Q: The target is a DUF6036 domain-containing protein from Paenibacillus: MDLINLFDKDDGLAKEDILSRLEMFAKELRQGTTVIVIGAASIILTIDSERKTTNVDIFNTTRVASYLKYDIQIINEDILFLCEDYRNRLILKANFEGILVYTLGLLDVALIKLGRGLDKDIEDIKEILQSGVVSIEQFKFKYKEFRYGYGGSFEILDNNYWAVVGEKFISNDRMF

The starting design is a 71-residue minibinder: MEESSFNFGGKKGNEDVKELFKKSNIEEGEIKEDGELKYKWKKEIKSEEELEELKKELKKRLFLIYLKYMD

Backbone model:
């Protein structure tokens, strides 16, 4: 596996490739380390998607050495703008000899991708919603909380919301 | 002195982070081989309010760099 960095040049990583890389990576971690997969890899691990990814993005709460030779990128939890209850949506995907590997809930993946909102991000969010794992109503509800803490442009974020939901986000609206 | 540990991973975004350090109030900014960032504020911080504003702004910019390179 270490001899084959060619996988990410031609086709990207499918589910089997992601799990194989995570297993090899886990062998280098201390016992008790928690790994949380985020981004496109979360989608691939959670739903029946033909999506592939060039990297496996993870974050965890325990400091560990990491090795990019597995196409793994480590993102510190403190940088991500996540809803307060994101831990309630983590999904256990693997246990590699005591190393627990979770994915971020697809609601939270969708909210993060909304921040960038490129065509491929919008496609990913729509795939998540079409899968039924996340309802449009859950998405709309948690968008308010995500938006509150979001550090980028609200105008851009709201336009991306509009592209996904089909309706404008209206802040401070009165209940009827 | 404040240190924030986060791993950005790989060469993607590292140059953006270095530019961010240059434009920011950061005296000692380092990207470790495993992607961990360590930094120290350049200027004297006169209040807890100022510190929190600087931290929030740095985290916002780092998150936007992550968004630029995420897959």
């Amino acid at each position: 596996m270490d001899l084959i960095n060619l996988f990410d040049k031609d086709d990207g990583l499918a589910k089997e490739d992601i799990l194989s890389r995570l297993e090899m990576f886990a062998k280098e971690l201390r016992q008790g380390t928690t790994v949380i997969v985020i981004g496109a890899a979360s989608i691939i691990l959670t739903i029946d998607s033909e999506r592939k990814t060039t990297n496996v993005d993870i974050f965890n709460t325990t400091r560990v050495a990491s090795y990019l030779k597995y196409d793994i990128q480590i993102i510190n939890e403190d940088i991500l703008f996540l809803c307060e209850d994101y831990r309630n949506r983590l999904i256990l995907k693997a246990n590699f000899e005591g190393i627990l590997v979770y994915t971020l809930g697809l609601l939270d993946v969708a909210l993060i991708k909304l921040g960038r909102g490129l065509d491929k991000d919008i496609e990913d969010i729509k795939e998540i919603l079409q899968s039924g794992v996340v309802s449009i109503e859950q998405f709309k509800f948690k968008y308010k909380e995500f938006r509150y803490g979001y550090g980028g442009s609200f105008e851009i974020l709201d336009n991306n919301y509009w592209a996904v939901v089909g309706e404008k986000f209206i802040s401070n609206d009165r209940m009827f | 002195m404040e240190e924030s540990s986060f791993n950005f991973g790989g060469k993607k975004g590292n140059e953006d982070v270095k530019e961010l350090f240059k434009k920011s109030n950061i005296e000692e900014g380092e990207i470790k081989e495993d992607g961990e960032l360590k930094y120290k504020w350049k200027k004297e911080i006169k209040s807890e309010e100022e510190l929190e504003e600087l931290k929030k702004e740095l985290k916002k910019r780092l998150f936007l760099i992550y968004l630029k390179y995420m897959d």

Where does it sit?

A: Its first strand runs along target Ile74 to Asn76. Its second helix covers the target's hydrophobic Ile75, Ile79, Leu80 and Phe81, and its tail reaches target Arg51, Arg116 and Lys120. Structures and outcomes alike are computed predictions, not measurements. Edited residues are always the binder's, and their partners the target's.

Q: Does the first step, Ser5→Ile/Lys60→Gln/Met70→Phe, give better affinity than the start?

A: Ser5 hydrogen-bonds to Arg63 and Asn76, Lys60 touches Gly151, and Met70 lies against Lys113 and Arg116. Predicted affinity is poorer, so the start remains the current lead. The binder shifts: Ile5 has no steady partner, Gln60 adds Phe81, and Phe70 meets Ile112. No single edit can be blamed.

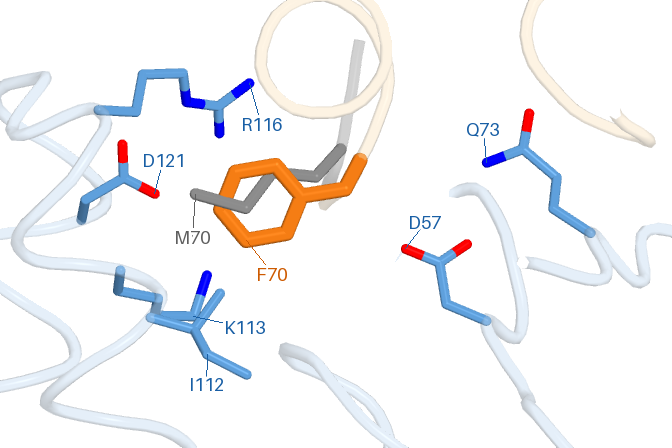
Met70→Phe near target Ile112, Lys113 and Arg116, with the old side chain gray, the new orange and target residues blue. Here and below, any dashes link polar atoms that lie close in one sampled model; the discussion ignores those that don't recur across predictions.

Q: Is Tyr66→Pro bad news for binding?

A: Tyr66 hydrogen-bonds to Asp57 and rests against Ile75 and Leu80. The prediction is very bad news, with no reliable placement. Proline probably disrupts the helix besides removing the ring.

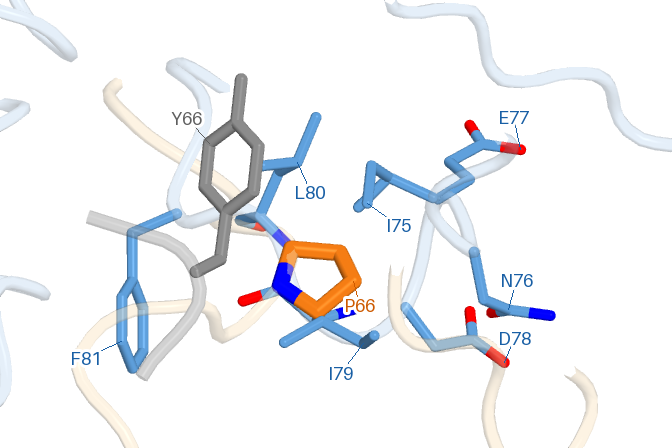
Tyr66→Pro, overlaid on the earlier pose, near target Ile75 and Leu80.

Q: Does Phe6→His/Glu36→Asp/Phe63→Ile gain or lose affinity?

A: Phe6 touches Asn76 and Ile79, Glu36 pairs with Arg63, and Phe63 nestles among Ile79, Leu80, Phe81, Ile112 and Tyr150. It loses predicted affinity, and the pose is uncertain. Reduced hydrophobic packing may contribute.

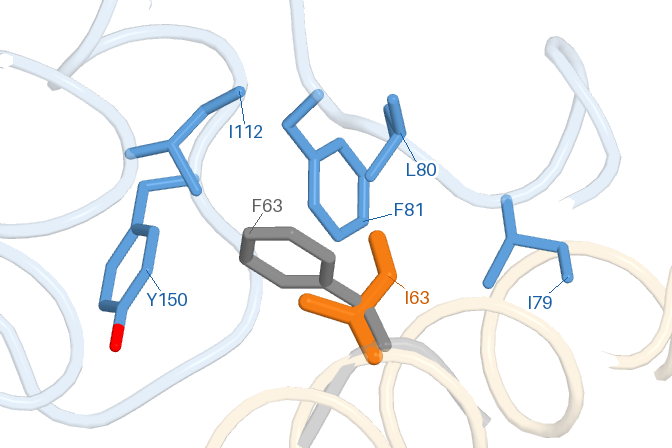
Phe63→Ile, overlaid on the earlier pose, near target Ile79, Phe81 and Tyr150.

Q: What is the impact of Lys12→Arg/Glu36→Asp/Tyr66→Leu?

A: Lys12 has no steady partner, while Glu36 holds Arg63 and Tyr66 holds Asp57. Computed binding strength decreases. Arg12 only grazes the target and Asp36 keeps the salt bridge. Leu66 retains just Ile75, making it a suspect.

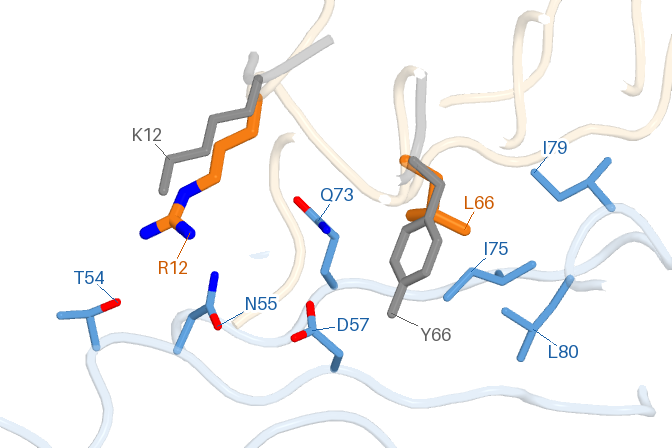
Tyr66→Leu and Lys12→Arg near target Asn55, Asp57 and Ile75.

Q: Give me a call on Phe63→Val: keep, cut, or indifferent?

A: Phe63 spans the patch from Ile79 to Tyr150. Cut; modelled binding worsens. Valine reaches only Ile79, and binder Tyr66 loses its hydrogen bond, suggesting that nothing in this design compensates for the ring.

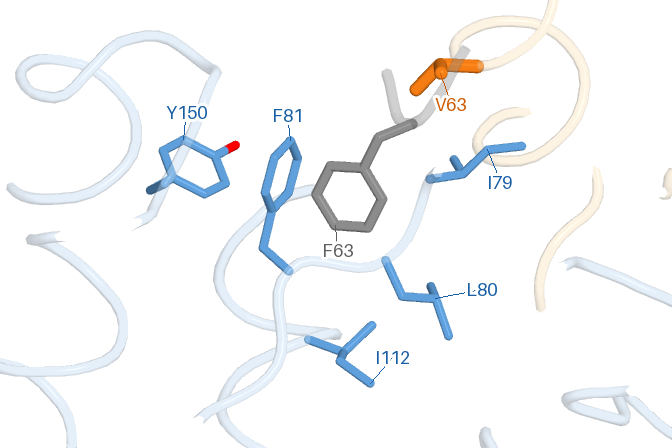
Phe63→Val near target Ile79, Leu80 and Phe81.

Q: Gly10→Arg: keep or toss?

A: Gly10, in a loop, brushes Leu68. Toss; predicted binding worsens sharply. No dependable pose emerges, but a long, charged side chain may suit this spot poorly.

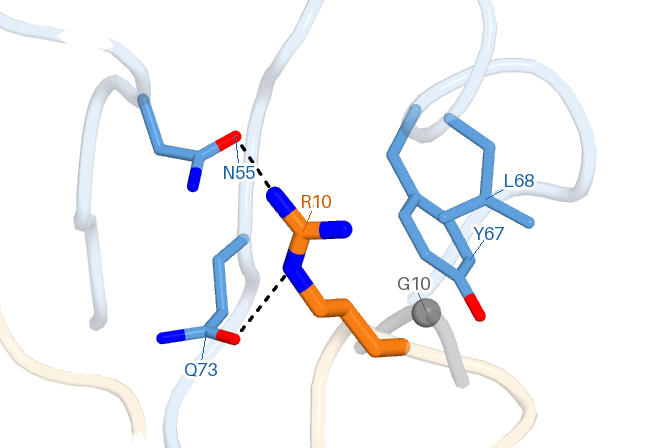
Gly10→Arg near target Tyr67, Leu68 and Gln73.

Q: Does Lys60→Gly give better affinity than the current lead?

A: Lys60 leans on Gly151 from the second helix. Expected affinity is far poorer, and the placement is doubtful. Glycine removes the contacting side chain and may loosen the helix.

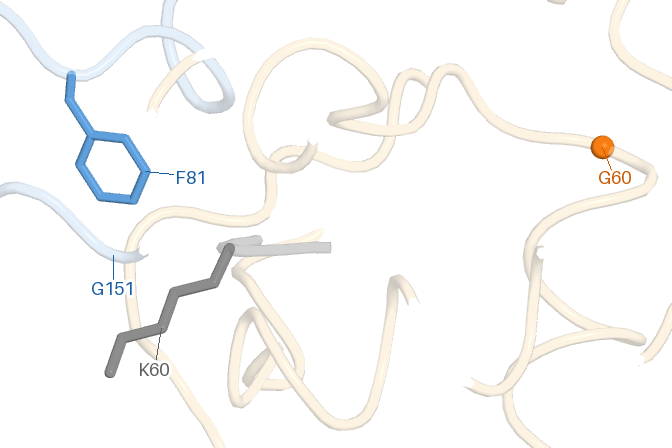
Lys60→Gly, overlaid on the earlier pose, near target Phe81 and Gly151.

Q: Is Met70→Phe alone bad news?

A: Met70 lies along Lys113 and Arg116. Yes, predicted binding is weaker, with no settled pose. Flexible methionine may fit between those long side chains better than a rigid ring.

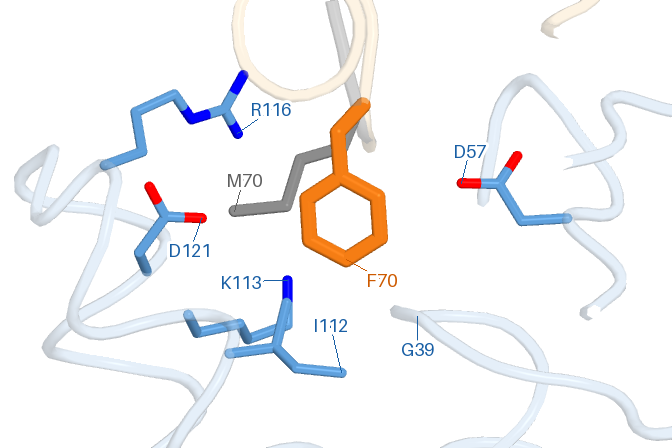
Met70→Phe near target Lys113 and Arg116.

Q: Tell me whether Tyr66→Phe gains or loses affinity.

A: Tyr66 offers its hydroxyl to Asp57. Neither; computed affinity is about unchanged, so tyrosine stays. Phe66 loses the hydrogen bond but contacts Ile38 and Ile75, suggesting the ring matters more than the hydroxyl.

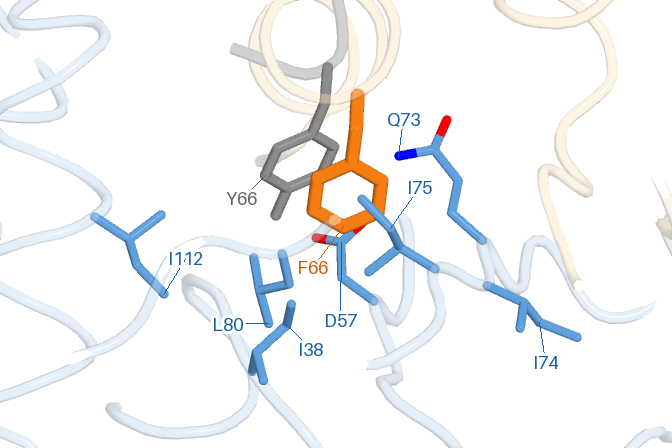
Tyr66→Phe near target Ile38, Asp57 and Ile75.

Q: How does Lys12→Leu affect binding strength?

A: Lys12 sits in a loop without lasting contacts. Predicted strength is essentially unaffected, so the edit is dropped. Leu12 reaches Gln73, apparently to little benefit.

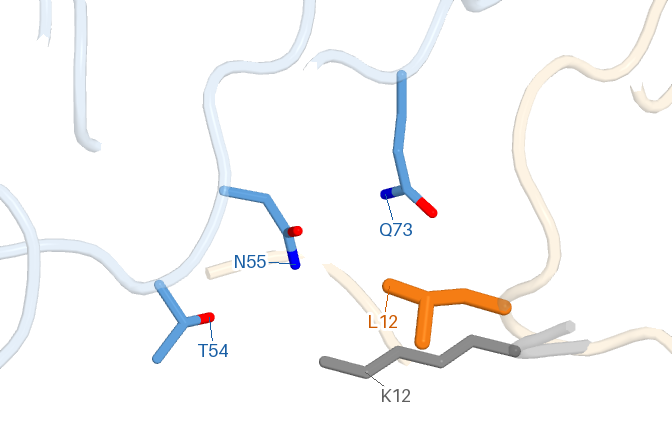
Lys12→Leu near target Thr54, Asn55 and Gln73.

Q: Your call on Tyr66→Thr: keep, cut, or indifferent?

A: Tyr66 bridges Asp57, Ile75 and Leu80. Cut; modelled binding worsens. Threonine keeps only Ile75, and binder Met70 moves toward Ile38, Asp57 and Ile75, perhaps filling the vacated space imperfectly.

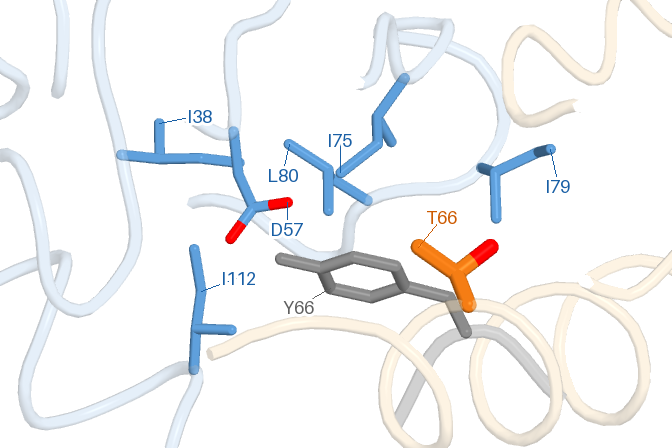
Tyr66→Thr near target Asp57, Ile75 and Leu80.

Q: Asn7→Lys: keep or toss, binding-wise?

A: Asn7 touches Ile74 and pairs backbone to backbone with Asn76. Either; predicted binding is similar, and asparagine stays. Lys7 loses the backbone bond but retains Ile74, so this strand position seems tolerant.

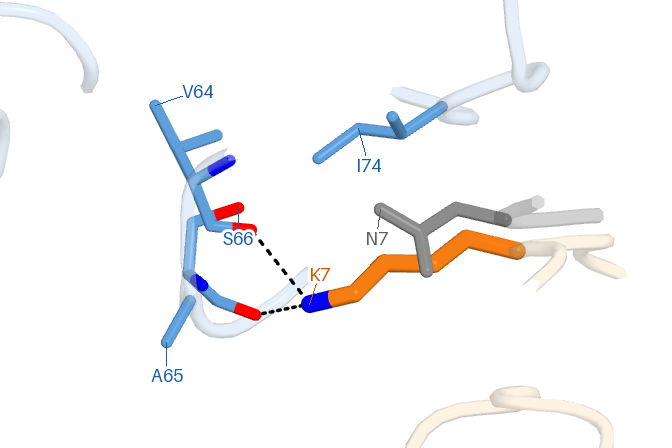
Asn7→Lys near target Ala65 and Ile74.

Q: Does Tyr66→Lys improve affinity?

A: Tyr66 sits against acidic Asp57 and nonpolar Ile75 and Leu80. No, predicted affinity is far poorer, with no trustworthy pose. Any attraction to Asp57 seemingly cannot replace aromatic packing.

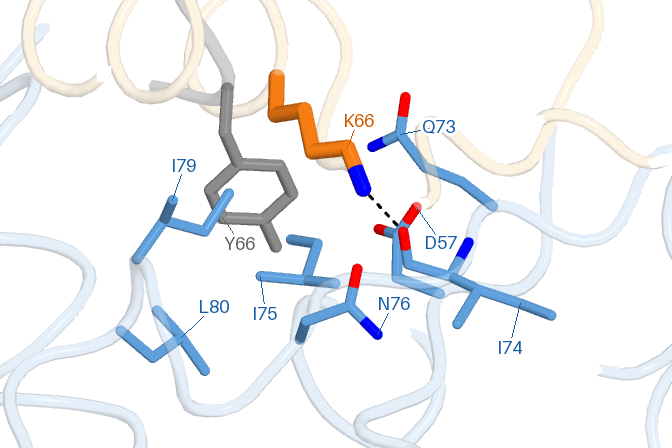
Tyr66→Lys near target Asp57, Ile75 and Leu80.

Q: Is Phe6→Ile bad news for binding?

A: Phe6, on the first strand, contacts Asn76 and Ile79. No, the prediction is good news, and this becomes the current lead. Ile6 keeps both partners, binder Asn7 hydrogen-bonds to the backbone of target Asn60 and Thr61, and binder Lys11 forms a salt bridge with target Asp71. Beta-branched isoleucine may steady the strand.

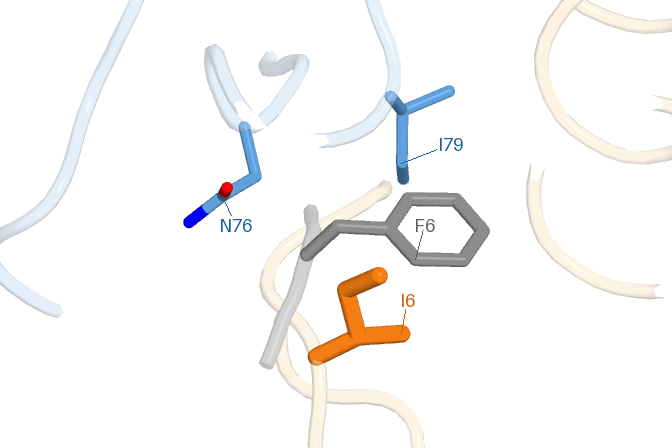
Phe6→Ile near target Asn76 and Ile79.

Q: Does adding Asn14→Gln/Lys59→Tyr/Phe63→Gly gain or lose affinity?

A: Asn14 has no steady partner, Lys59 skims Asp78 and Ile79, and Phe63 covers Ile79, Leu80 and Phe81. It gains predicted affinity, and all three edits carry forward. Gln14 stays unengaged, Tyr59 settles against Asp78 and Ile79, and Gly63 makes only faint contact. The new ring may offset the lost one, but this step cannot assign credit.

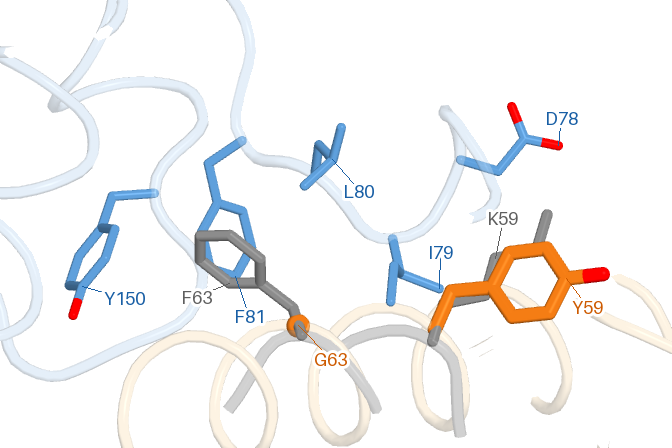
Phe63→Gly and Lys59→Tyr near target Asp78, Ile79 and Phe81.

Q: Identify the impact of Asp34→Glu/Gly63→Tyr/Leu64→Arg.

A: Asp34 contacts Tyr67, Gly63 grazes Ile79 and Phe81, and Leu64 covers Phe81 and Tyr150 to Gly152. Computed binding strength decreases, so the current lead stands. In a shifted pose, Glu34 meets Ala65, Tyr63 touches Leu80 and Phe81 and hydrogen-bonds to Tyr150, and Arg64 has no steady partner. Losing leucine's packing is one plausible cause.

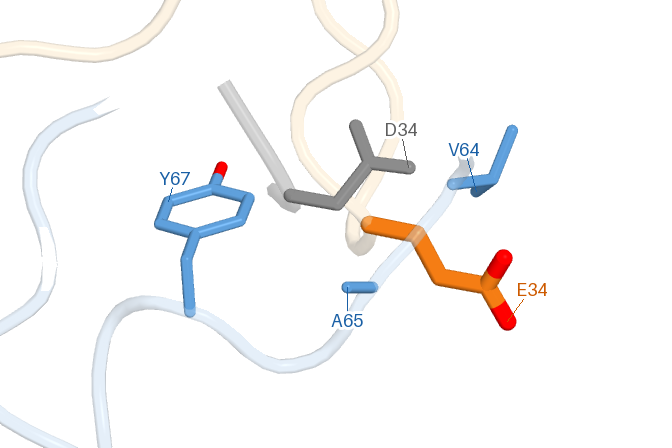
Asp34→Glu near target Ala65 and Tyr67, with the old binder overlaid on the new pose.

Q: Give me a call on Gly10→Leu: keep, cut, or indifferent?

A: Gly10 now just brushes Gln73. Keep; predicted binding improves, making this the current lead. Leu10 rests on Gln73 and Ile75, while binder Lys11 gains hydrogen bonds to Asn55 and Gln73. A nonpolar side chain probably suits this surface, although arginine was tried in an earlier design.

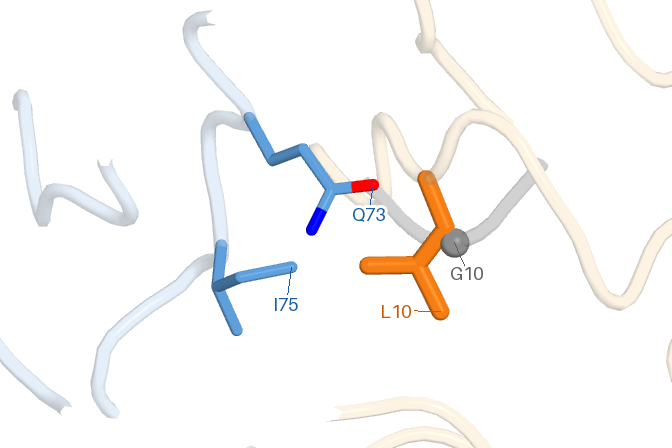
Gly10→Leu near target Gln73 and Ile75.

Q: Leu67→Glu: keep or toss?

A: Leu67 touches Phe81, Gly115 and Tyr150, and its backbone bonds to Arg116. Either; modelled binding is about level, so leucine stays. Glu67 gives up Phe81 but lies against Arg116 and hydrogen-bonds to Tyr150, possibly an even trade.

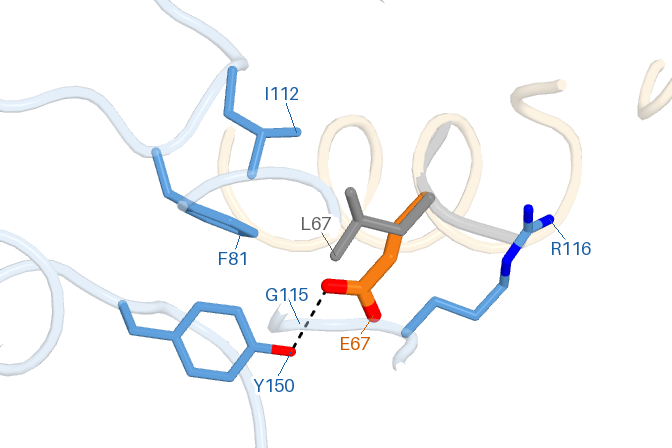
Leu67→Glu near target Phe81, Arg116 and Tyr150.

Q: Which design is best overall?

A: The one carrying Phe6→Ile/Gly10→Leu/Asn14→Gln/Lys59→Tyr/Phe63→Gly, predicted to bind far better than the start, with a confidently modelled interface: MEESSINFGLKKGQEDVKELFKKSNIEEGEIKEDGELKYKWKKEIKSEEELEELKKELYKRLGLIYLKYMD

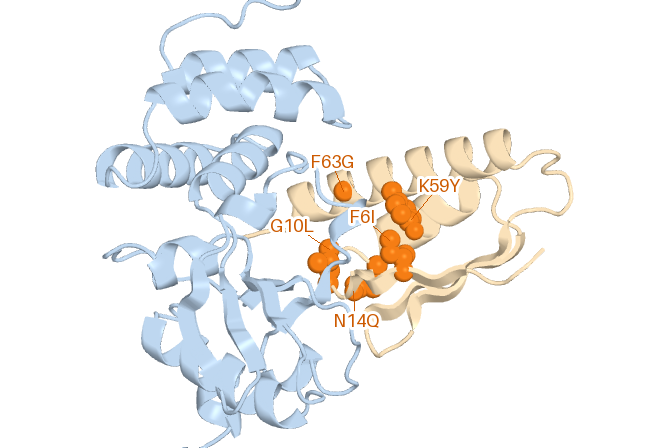
The final complex, with the target pale blue, the binder pale orange and side chains that differ from the start as orange spheres.

Q: What does this target want from a binder?

A: Along target Gln73 to Asn76, the predictions favor a strand and loop carrying isoleucine at binder position 6 and leucine at 10. On the helix, they favor an aromatic ring at 66, tyrosine or phenylalanine, against target Ile75. Binder Phe63 beats valine over the hydrophobic patch, yet glycine serves there alongside Tyr59 and Gln14.

They also favor retaining binder Lys60 and probably Leu64 near target Phe81 and Gly151, and flexible Met70 beside target Lys113 and Arg116. Binder Asp71 pairs with target Arg51 and Lys120, though no step tests it. Binder positions 7, 12 and 67 show some tolerance.

The predictions disfavor proline, lysine or threonine at binder position 66, arginine at 10, glycine at 60 and phenylalanine at 70.